Mutating a nanobody against a HicA family toxin

The target was a HicA family toxin from Pseudomonadota, the toxic partner in a type II toxin-antitoxin system. The binding site was a largely hydrophobic surface formed by helices and neighboring loops, with a few polar and charged residues.

Target sequence: MGNIPVLKPREVVALLEILGFTEIRQRGSHKQFRHPDGRCTTVPFHAGRDISPVLLRQIAKDIGMTVGELLKFLV

Starting nanobody (VHH) sequence: QVQLVESGGGVVQPGRSLRLSCAASGFIVEKRVMGWYRQAPGKQRELVASILPGSSRTNYADSVKGRFTISRDNSKNTMYLQMNSLKPEDTAVYYCATLEYDDDEKRLRIHWGQGTQVTVSS

Here is the predicted structure of the unmutated complex.
């Protein structure tokens, strides 16, 4: 796995949505997402601030995937 | 060029079935995450079902689980949504979609079809 992309919050949200996650609440600037099977993750949603590779890796882990698996879905 | 064309929508009575098709060109359906979304009047577009690369990994909205089945036919490069036990609340325009990472612009894009109307009423 080479470069981990730097994505905008809206792009991460779109990815979570097509993977079956929906927003269940927002606490401040953080949106909480839940899958019907019980998996959960949180996305900081600040306009103009990208999702760091470290955070993307954590989001992937929360949803039971690696960043590598996520990237396979995009190419 | 990515193109998605939905078909199979129509007007049906409650309890009946429809099968939607999404014919894809410009990419291989088997290798991409694919989804069906719907948008009812006055509501936000919502995911109905998705299918990941590989044959067994699917996701469904709670409102359709057990009634709808997403599938694909790789020989026809086509995705399907089998909709059984249709209810009036399933009335919506249905869209197929896929995600692409555009490495040149460093952006994640969602590609939509033009949509097909499903109306469930007596």
């Amino acid at each position: 796995m080479g470069n981990i992309p730097v994505l905008k919050p809206r792009e991460v949200v779109a990815l979570l949505e097509i993977l079956g996650f929906t927003e269940i609440r927002q606490r401040g600037s953080h949106k909480q997402f839940r899958h019907p099977d019980g998996r959960c993750t949180t996305v900081p949603f600040h306009a103009g601030r990208d999702i760091s590779p470290v955070l993307l890796r954590q989001i992937a882990k929360d949803i039971g995937m690696t960043v590598g698996e996520l990237l396979k879905f995009l190419v | 060029q990515v193109q998605l064309v939905e078909s199979g929508g129509g007007v049906v009575q409650p309890g009946r079935s429809l099968r939607l098709s999404c014919a894809a060109s410009g990419f291989i359906v088997e290798k991409r995450v694919m989804g069906w979304y719907r948008q009812a009047p006055g509501k936000q577009r919502e995911l109905v079902a998705s299918i990941l690369p590989g044959s067994s990994r699917t996701n469904y909205a709670d409102s359709v689980k057990g009634r709808f089945t997403i599938s694909r036919d790789n020989s026809k490069n086509t995705m399907y949504l089998q909709m059984n036990s249709l209810k009036p609340e399933d009335t919506a325009v249905y869209y197929c979609a896929t995600l692409e990472y555009d490495d040149d612009e460093k952006r994640l894009r969602i590609h939509w079809g033009q949509g097909t109307q499903v109306t469930v009423s007596s």

All structures and binding outcomes here were computed, with no affinity measurements behind them. Numbering runs sequentially along each chain and follows no antibody scheme.

At the start, the binder's V33 in CDR1, framework residues Y37 and L47, and S50 in CDR2 gathered around target I18. Binder L52 and P53 lay against target F73, while binder N59 hydrogen-bonded to target L19 and H35. From CDR3, L99, Y101 and L108 converged on target L74. Each step was made from, and compared with, the best design so far. Every mutation was in the binder.

Step 1, V33->T + L108->F, brought a large predicted loss. V33 had rested on target I18 and F73, and L108 on target E11 and L74. The variant could not be placed reliably, so its contacts were unknown. A hydroxyl in a greasy patch or a bulky ring in place of leucine could have been responsible.

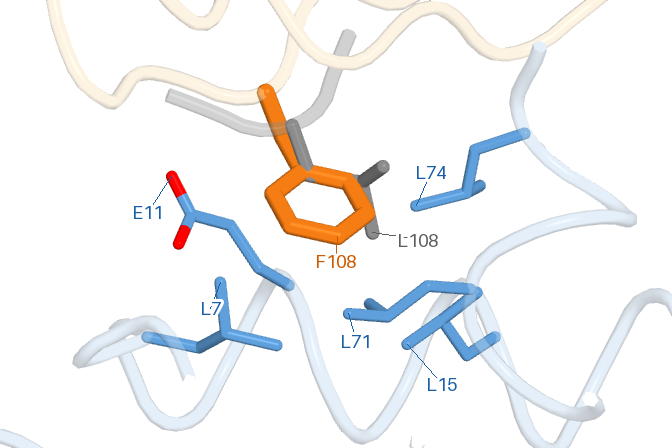
L108->F is shown with the old side chain in gray, the new one in orange, and target L7, E11, L15, L71 and L74 in blue. Here and below, any dashes link polar atoms that lie close in one sampled model; the text follows the consensus of the predictions, so the two can differ.

With L52->F + Y101->V in step 2, computed binding went down sharply. L52 had touched target L19 and F73, while Y101 had covered target P5, L7 and L74. No dependable complex emerged. Valine probably lacked the reach of tyrosine, though its effect was not tested alone.

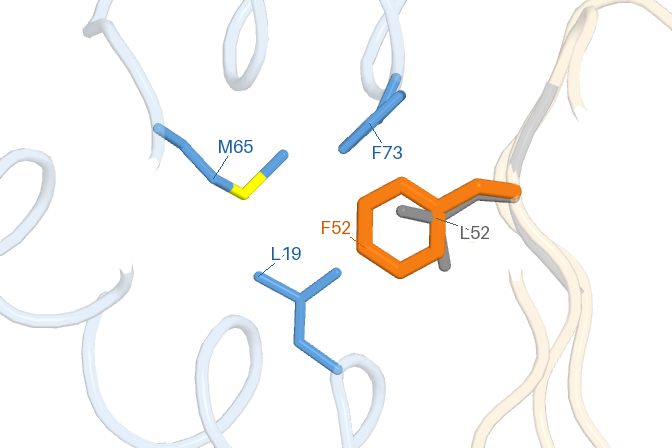
L52->F is overlaid on the earlier pose, beside target L19, M65 and F73.

Step 3 tried N59->S + Y101->F + L108->K, and predicted affinity was far lower. The model found no convincing binding mode. Serine may have been too short for the hydrogen bonds N59 had made to target H35 and the L19 backbone. The variant also lacked the hydroxyl of Y101 and carried a charge where leucine had met target L74.

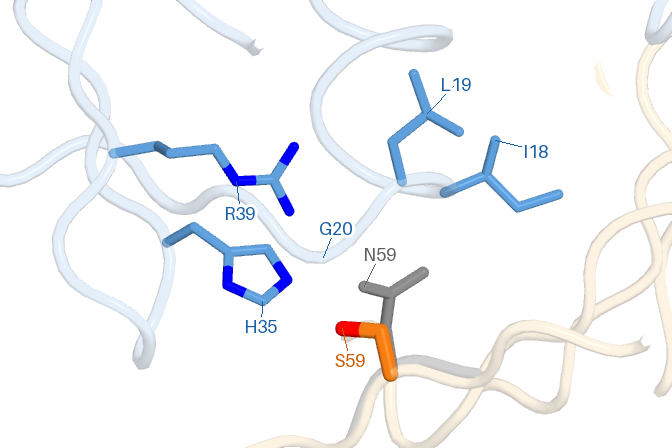
N59->S is laid onto the earlier pose, with target I18, L19, G20, H35 and R39.

In step 4, K31->R + Y101->R + K106->H was predicted to bind much worse. K31 had only grazed target K72, and K106 target V6 and E11. Y101 had been more deeply involved, so putting a charge among its hydrophobic partners seemed the likeliest cause, although no trustworthy pose confirmed this.

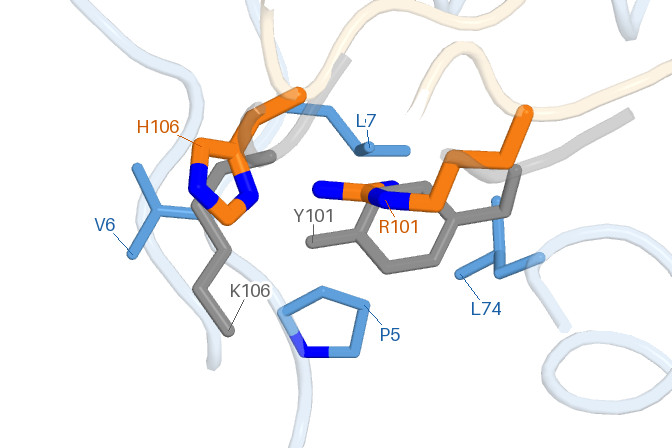
Y101->R + K106->H appears with target P5, V6, L7 and L74.

Step 5 paired Y101->E + L108->V and gave a large predicted loss. Both original side chains had leaned on target L74. The new arrangement was uncertain, but an acid and a shorter branch would be expected to cover that leucine poorly. The starting sequence remained the best design so far.

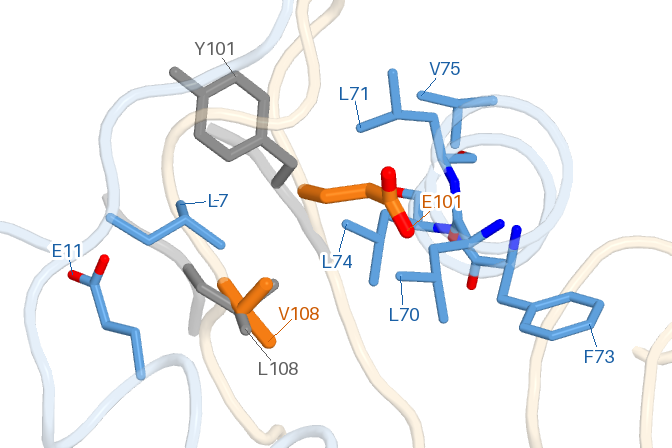
Y101->E + L108->V is superimposed on the earlier pose, near target L7, E11, L71 and L74.

Step 6 introduced V33->L + L52->Y + R107->S, and predicted affinity was higher. L33 kept the contacts with target I18 and F73, reached L19 as well, and formed a backbone-to-backbone hydrogen bond with F73. Y52 lay on target L19 and F73 as leucine had, and position 107 stayed peripheral, near target E11. Fuller coverage of the hydrophobic patch was a plausible explanation, though no mutation could be credited alone.

Elsewhere, binder Y101 traded target L7 for L71, binder L108 picked up L7, and binder Y37 left target I18. Binder R57 also came close to target R39, a potentially repulsive pairing. All three mutations were carried forward.

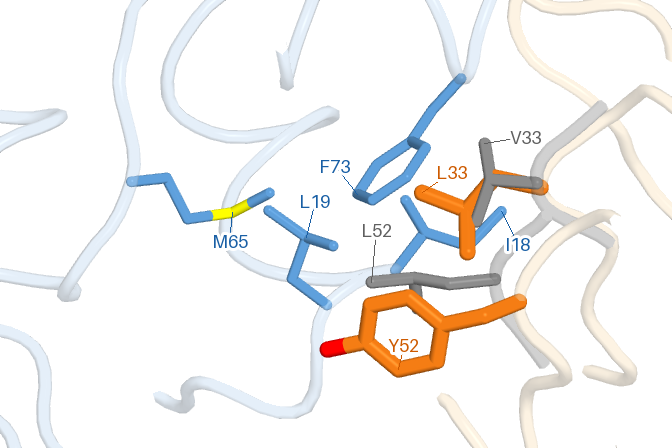
V33->L + L52->Y is shown against target I18, L19, M65 and F73.

After R32->P + L108->F in step 7, computed binding fell steeply. R32 had lain against target L74 and V75, and L108 against target L7 and E11. No reliable pose was available to explain the loss. Proline may have distorted CDR1, and phenylalanine at 108 had now appeared in two large losses, each time with another mutation.

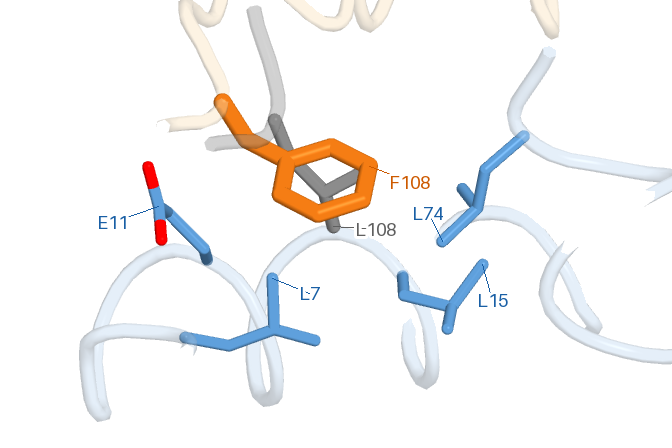
L108->F is drawn with target L7, E11, L15 and L74.

Step 8, G35->M + L108->K, was predicted to bind far worse. G35 had just brushed target I18, and there may have been little room for methionine. Lysine at 108 might in principle have paired with target E11, but it was a poorer chemical match for target L7. The complex was too uncertain to check either idea.

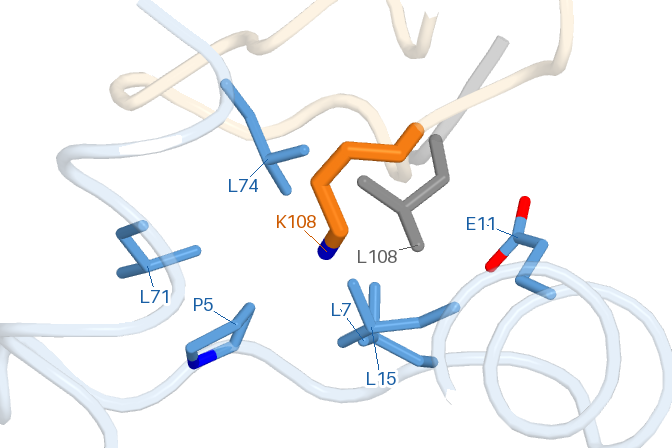
L108->K is placed on the earlier pose, among target L7, E11, L15 and L74.

Step 9 made R32->G + L33->I and yielded a predicted gain. Glycine gave up the arginine's packing on target L74 and V75. I33 no longer touched target L19, but kept I18, F73 and the backbone bond to F73.

The interface also reorganized around V75, the target's last residue. Binder F27 and E100 now lay against it, binder L99 bonded to its backbone while leaving target I18, and the backbone bond of binder Y101 moved from target L74 to V75. Removing the arginine may have made room for this, although the two mutations were not separated. Both joined the best design so far.

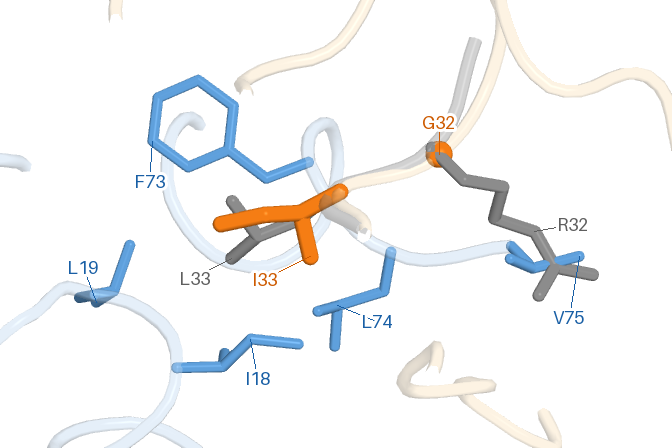
R32->G + L33->I appears beside target I18, L19, F73, L74 and V75.

In step 10, I33->V + Y52->L lowered predicted affinity. These reversions to the starting residues kept the same partners: target I18 and F73 for position 33, and target L19 and F73 for position 52. The contacts therefore did not explain the loss, though smaller side chains may have filled the space less snugly.

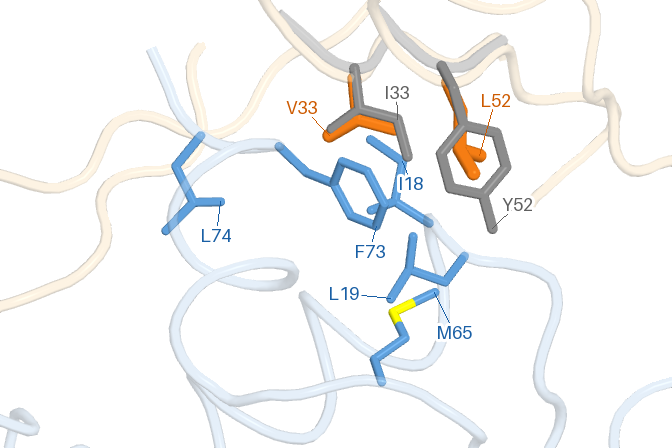
I33->V + Y52->L is seen with target I18, L19, M65, F73 and L74.

Step 11 tested I33->L + S50->T, and computed binding went down. L33 reached target L19 but lost the backbone bond to F73. S50 had both touched target I18 and hydrogen-bonded to its backbone, whereas T50 made only glancing contact. The binder shifted, bringing its Y37 onto target I18 while separating its F27 from target V75 and its Y52 from target F73. Since leucine at 33 had supported the F73 bond in step 6, threonine's extra methyl group was a reasonable suspect.

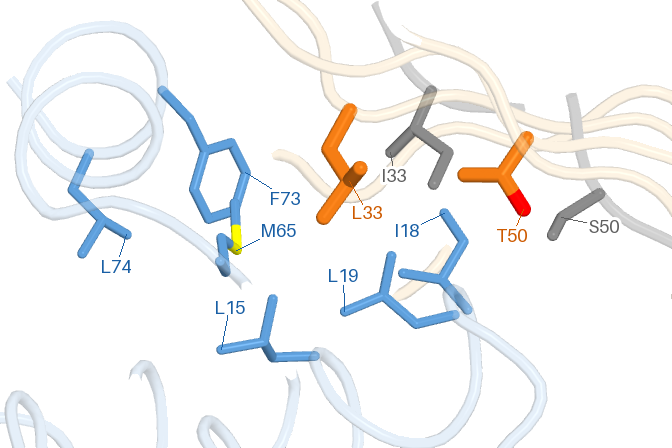
I33->L + S50->T is pictured near target L15, I18, L19 and F73.

For step 12, M34->W + G35->M + R57->W, the result was a large predicted loss. M34 and G35 had scarcely met target I18, and R57 had sat near target R39. Any benefit from removing that like-charge pairing was perhaps outweighed by added bulk, especially at 34, which usually points into a nanobody's core. The variant had no well-defined placement.

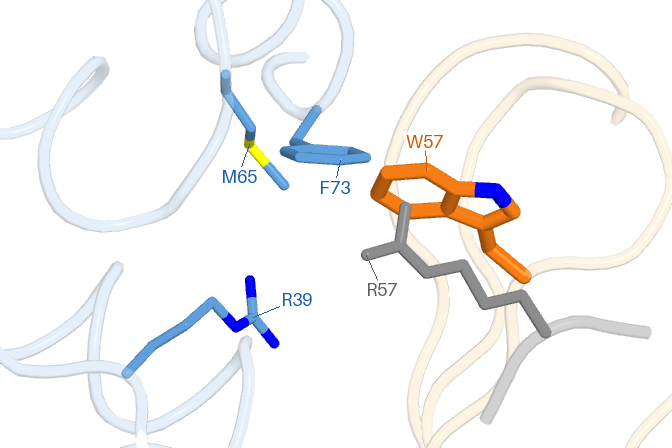
R57->W is shown with target R39, M65 and F73.

Step 13 combined Y52->E + Y101->I, and predicted affinity was much lower. E52 still lay on target L19 and F73, but now presented a charge to nonpolar side chains, probably at a cost in lost hydration. I101 retained target P5, L74 and the backbone bond to V75 but no longer reached L71. Nearby, binder L99 lost target A14 and binder L108 lost target L15, while some packing was gained around target I18 and L19. Similar contacts could evidently conceal quite different chemistry.

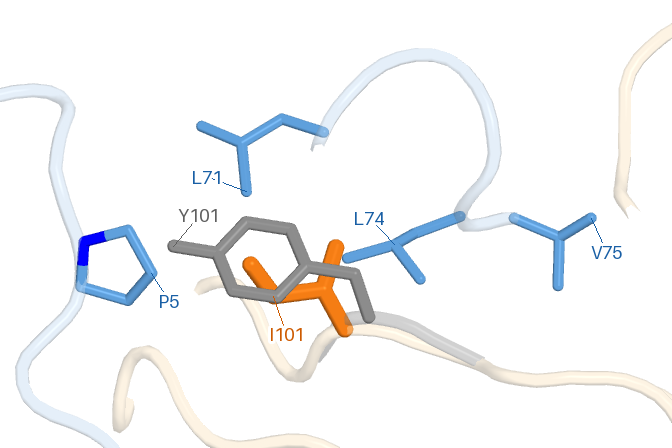
Y101->I is drawn beside target P5, L71, L74 and V75.

Step 14, F27->Y + I33->L + Y52->F, was predicted to bind worse. Y27 stayed on target V75, F52 stayed on target L19 and F73, and L33 added target L19 and L74 to its partners. However, binder L99 regained target I18 and lost its backbone bond to V75, and binder E100 lost V75 too. A looser hold on the target's tail may have outweighed the extra packing.

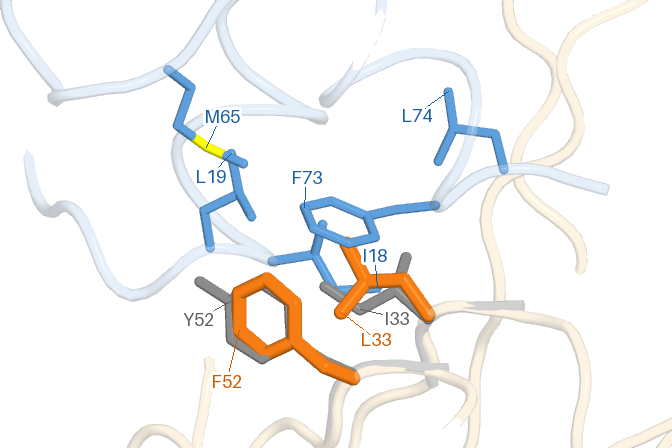
I33->L + Y52->F appears against target I18, L19, M65, F73 and L74.

With Y52->F + E100->Y + S107->E, step 15 produced a large predicted loss. Y52 had covered target L19 and F73, E100 had touched target V75, and S107 had skimmed target L7 and E11. No credible pose resulted. The milder loss with F52 in step 14 suggested a role for the other mutations, perhaps crowding at V75 or repulsion from E11.

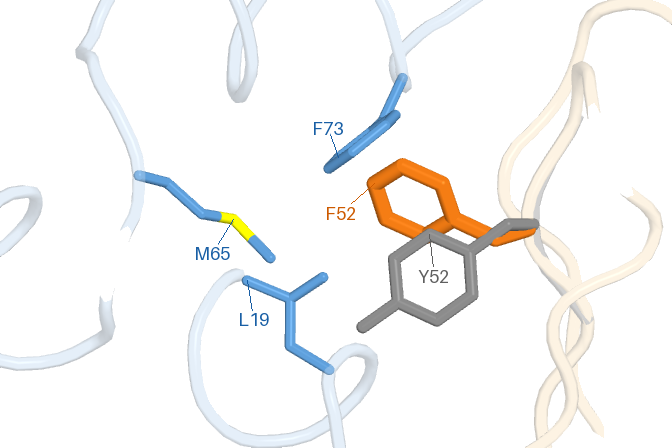
Y52->F is overlaid on the earlier pose, next to target L19, M65 and F73.

In step 16, S50->V + Y101->I sent computed binding far down. The new contacts could not be established. Valine had no hydroxyl with which to bond to the backbone of target I18, and isoleucine at 101 had fallen short of target L71 in step 13, so both regions may have suffered.

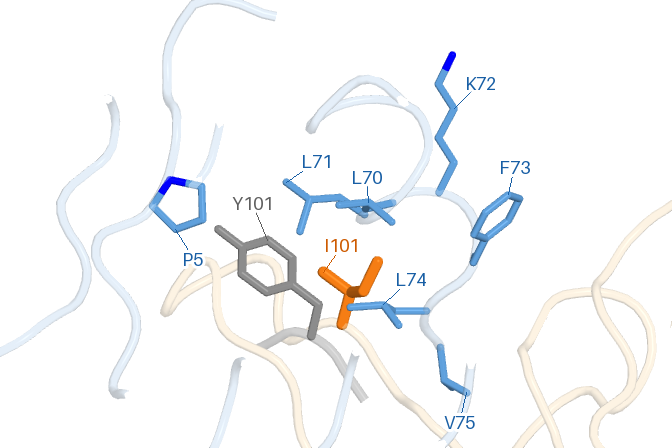
Y101->I is set on the earlier pose, with target P5 and L70 through V75.

Step 17 tried N59->D + Y101->W + S107->D, which was predicted to bind much worse. D59 lost the hydrogen bonds to target L19 and H35 and only brushed R39. Unlike asparagine, aspartate cannot donate a side-chain hydrogen bond, which may have mattered. W101 contacted target P5, L7 and L74 but not L71, and bonded to the backbone of L74 instead of V75. D107 stayed at the fringe, near the acidic target E11. The binder shifted as well, losing the contact of its F27 with target V75 and the bond from its I33 to target F73.

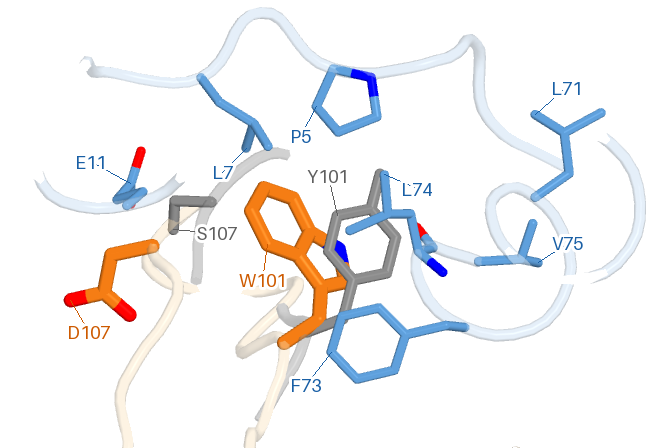
Y101->W + S107->D is shown among target P5, L7, E11, L71, L74 and V75.

The best design overall came from step 9. It carried R32->G + V33->I + L52->Y + R107->S relative to the start, and its predicted affinity was far higher, with a confidently modelled interface.

Final nanobody sequence: QVQLVESGGGVVQPGRSLRLSCAASGFIVEKGIMGWYRQAPGKQRELVASIYPGSSRTNYADSVKGRFTISRDNSKNTMYLQMNSLKPEDTAVYYCATLEYDDDEKSLRIHWGQGTQVTVSS

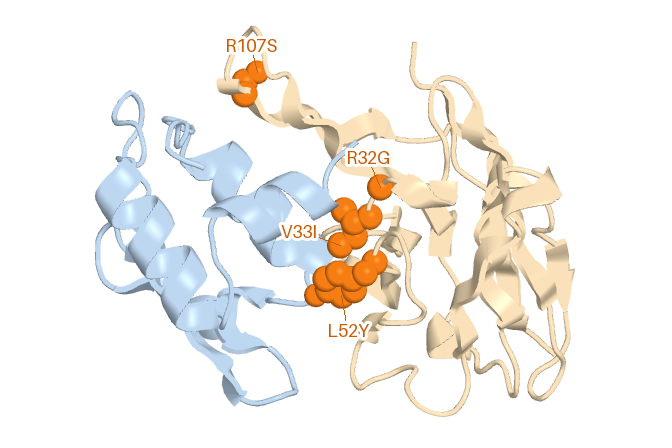
The whole final complex shows the target in pale blue, the binder in pale orange, and the side chains that differ from the start as orange spheres.

Taken together, the predictions favored close hydrophobic coverage secured by hydrogen bonds to the target's backbone. Around target I18, L19 and F73, the preferred binder combination was isoleucine at 33 and tyrosine at 52, supported by L47 and P53, with a small serine at 50 and a neutral asparagine at 59 supplying polar bonds. Around target L74 and V75, they favored leucines at binder positions 99 and 108 and tyrosine at 101, with glycine at 32 apparently leaving space for F27 and CDR3 to enclose the tail.

The predictions argued against charges at binder positions 52, 101 and 108, added bulk at 34, 35 and 50, and acids at 59 or 107. Every variant that replaced Y101 or L108 showed a large predicted loss. Because mutations always came in groups, these preferences for single positions remained inferences, with the most consistent support for keeping that tyrosine and that leucine against the target's hydrophobic surface.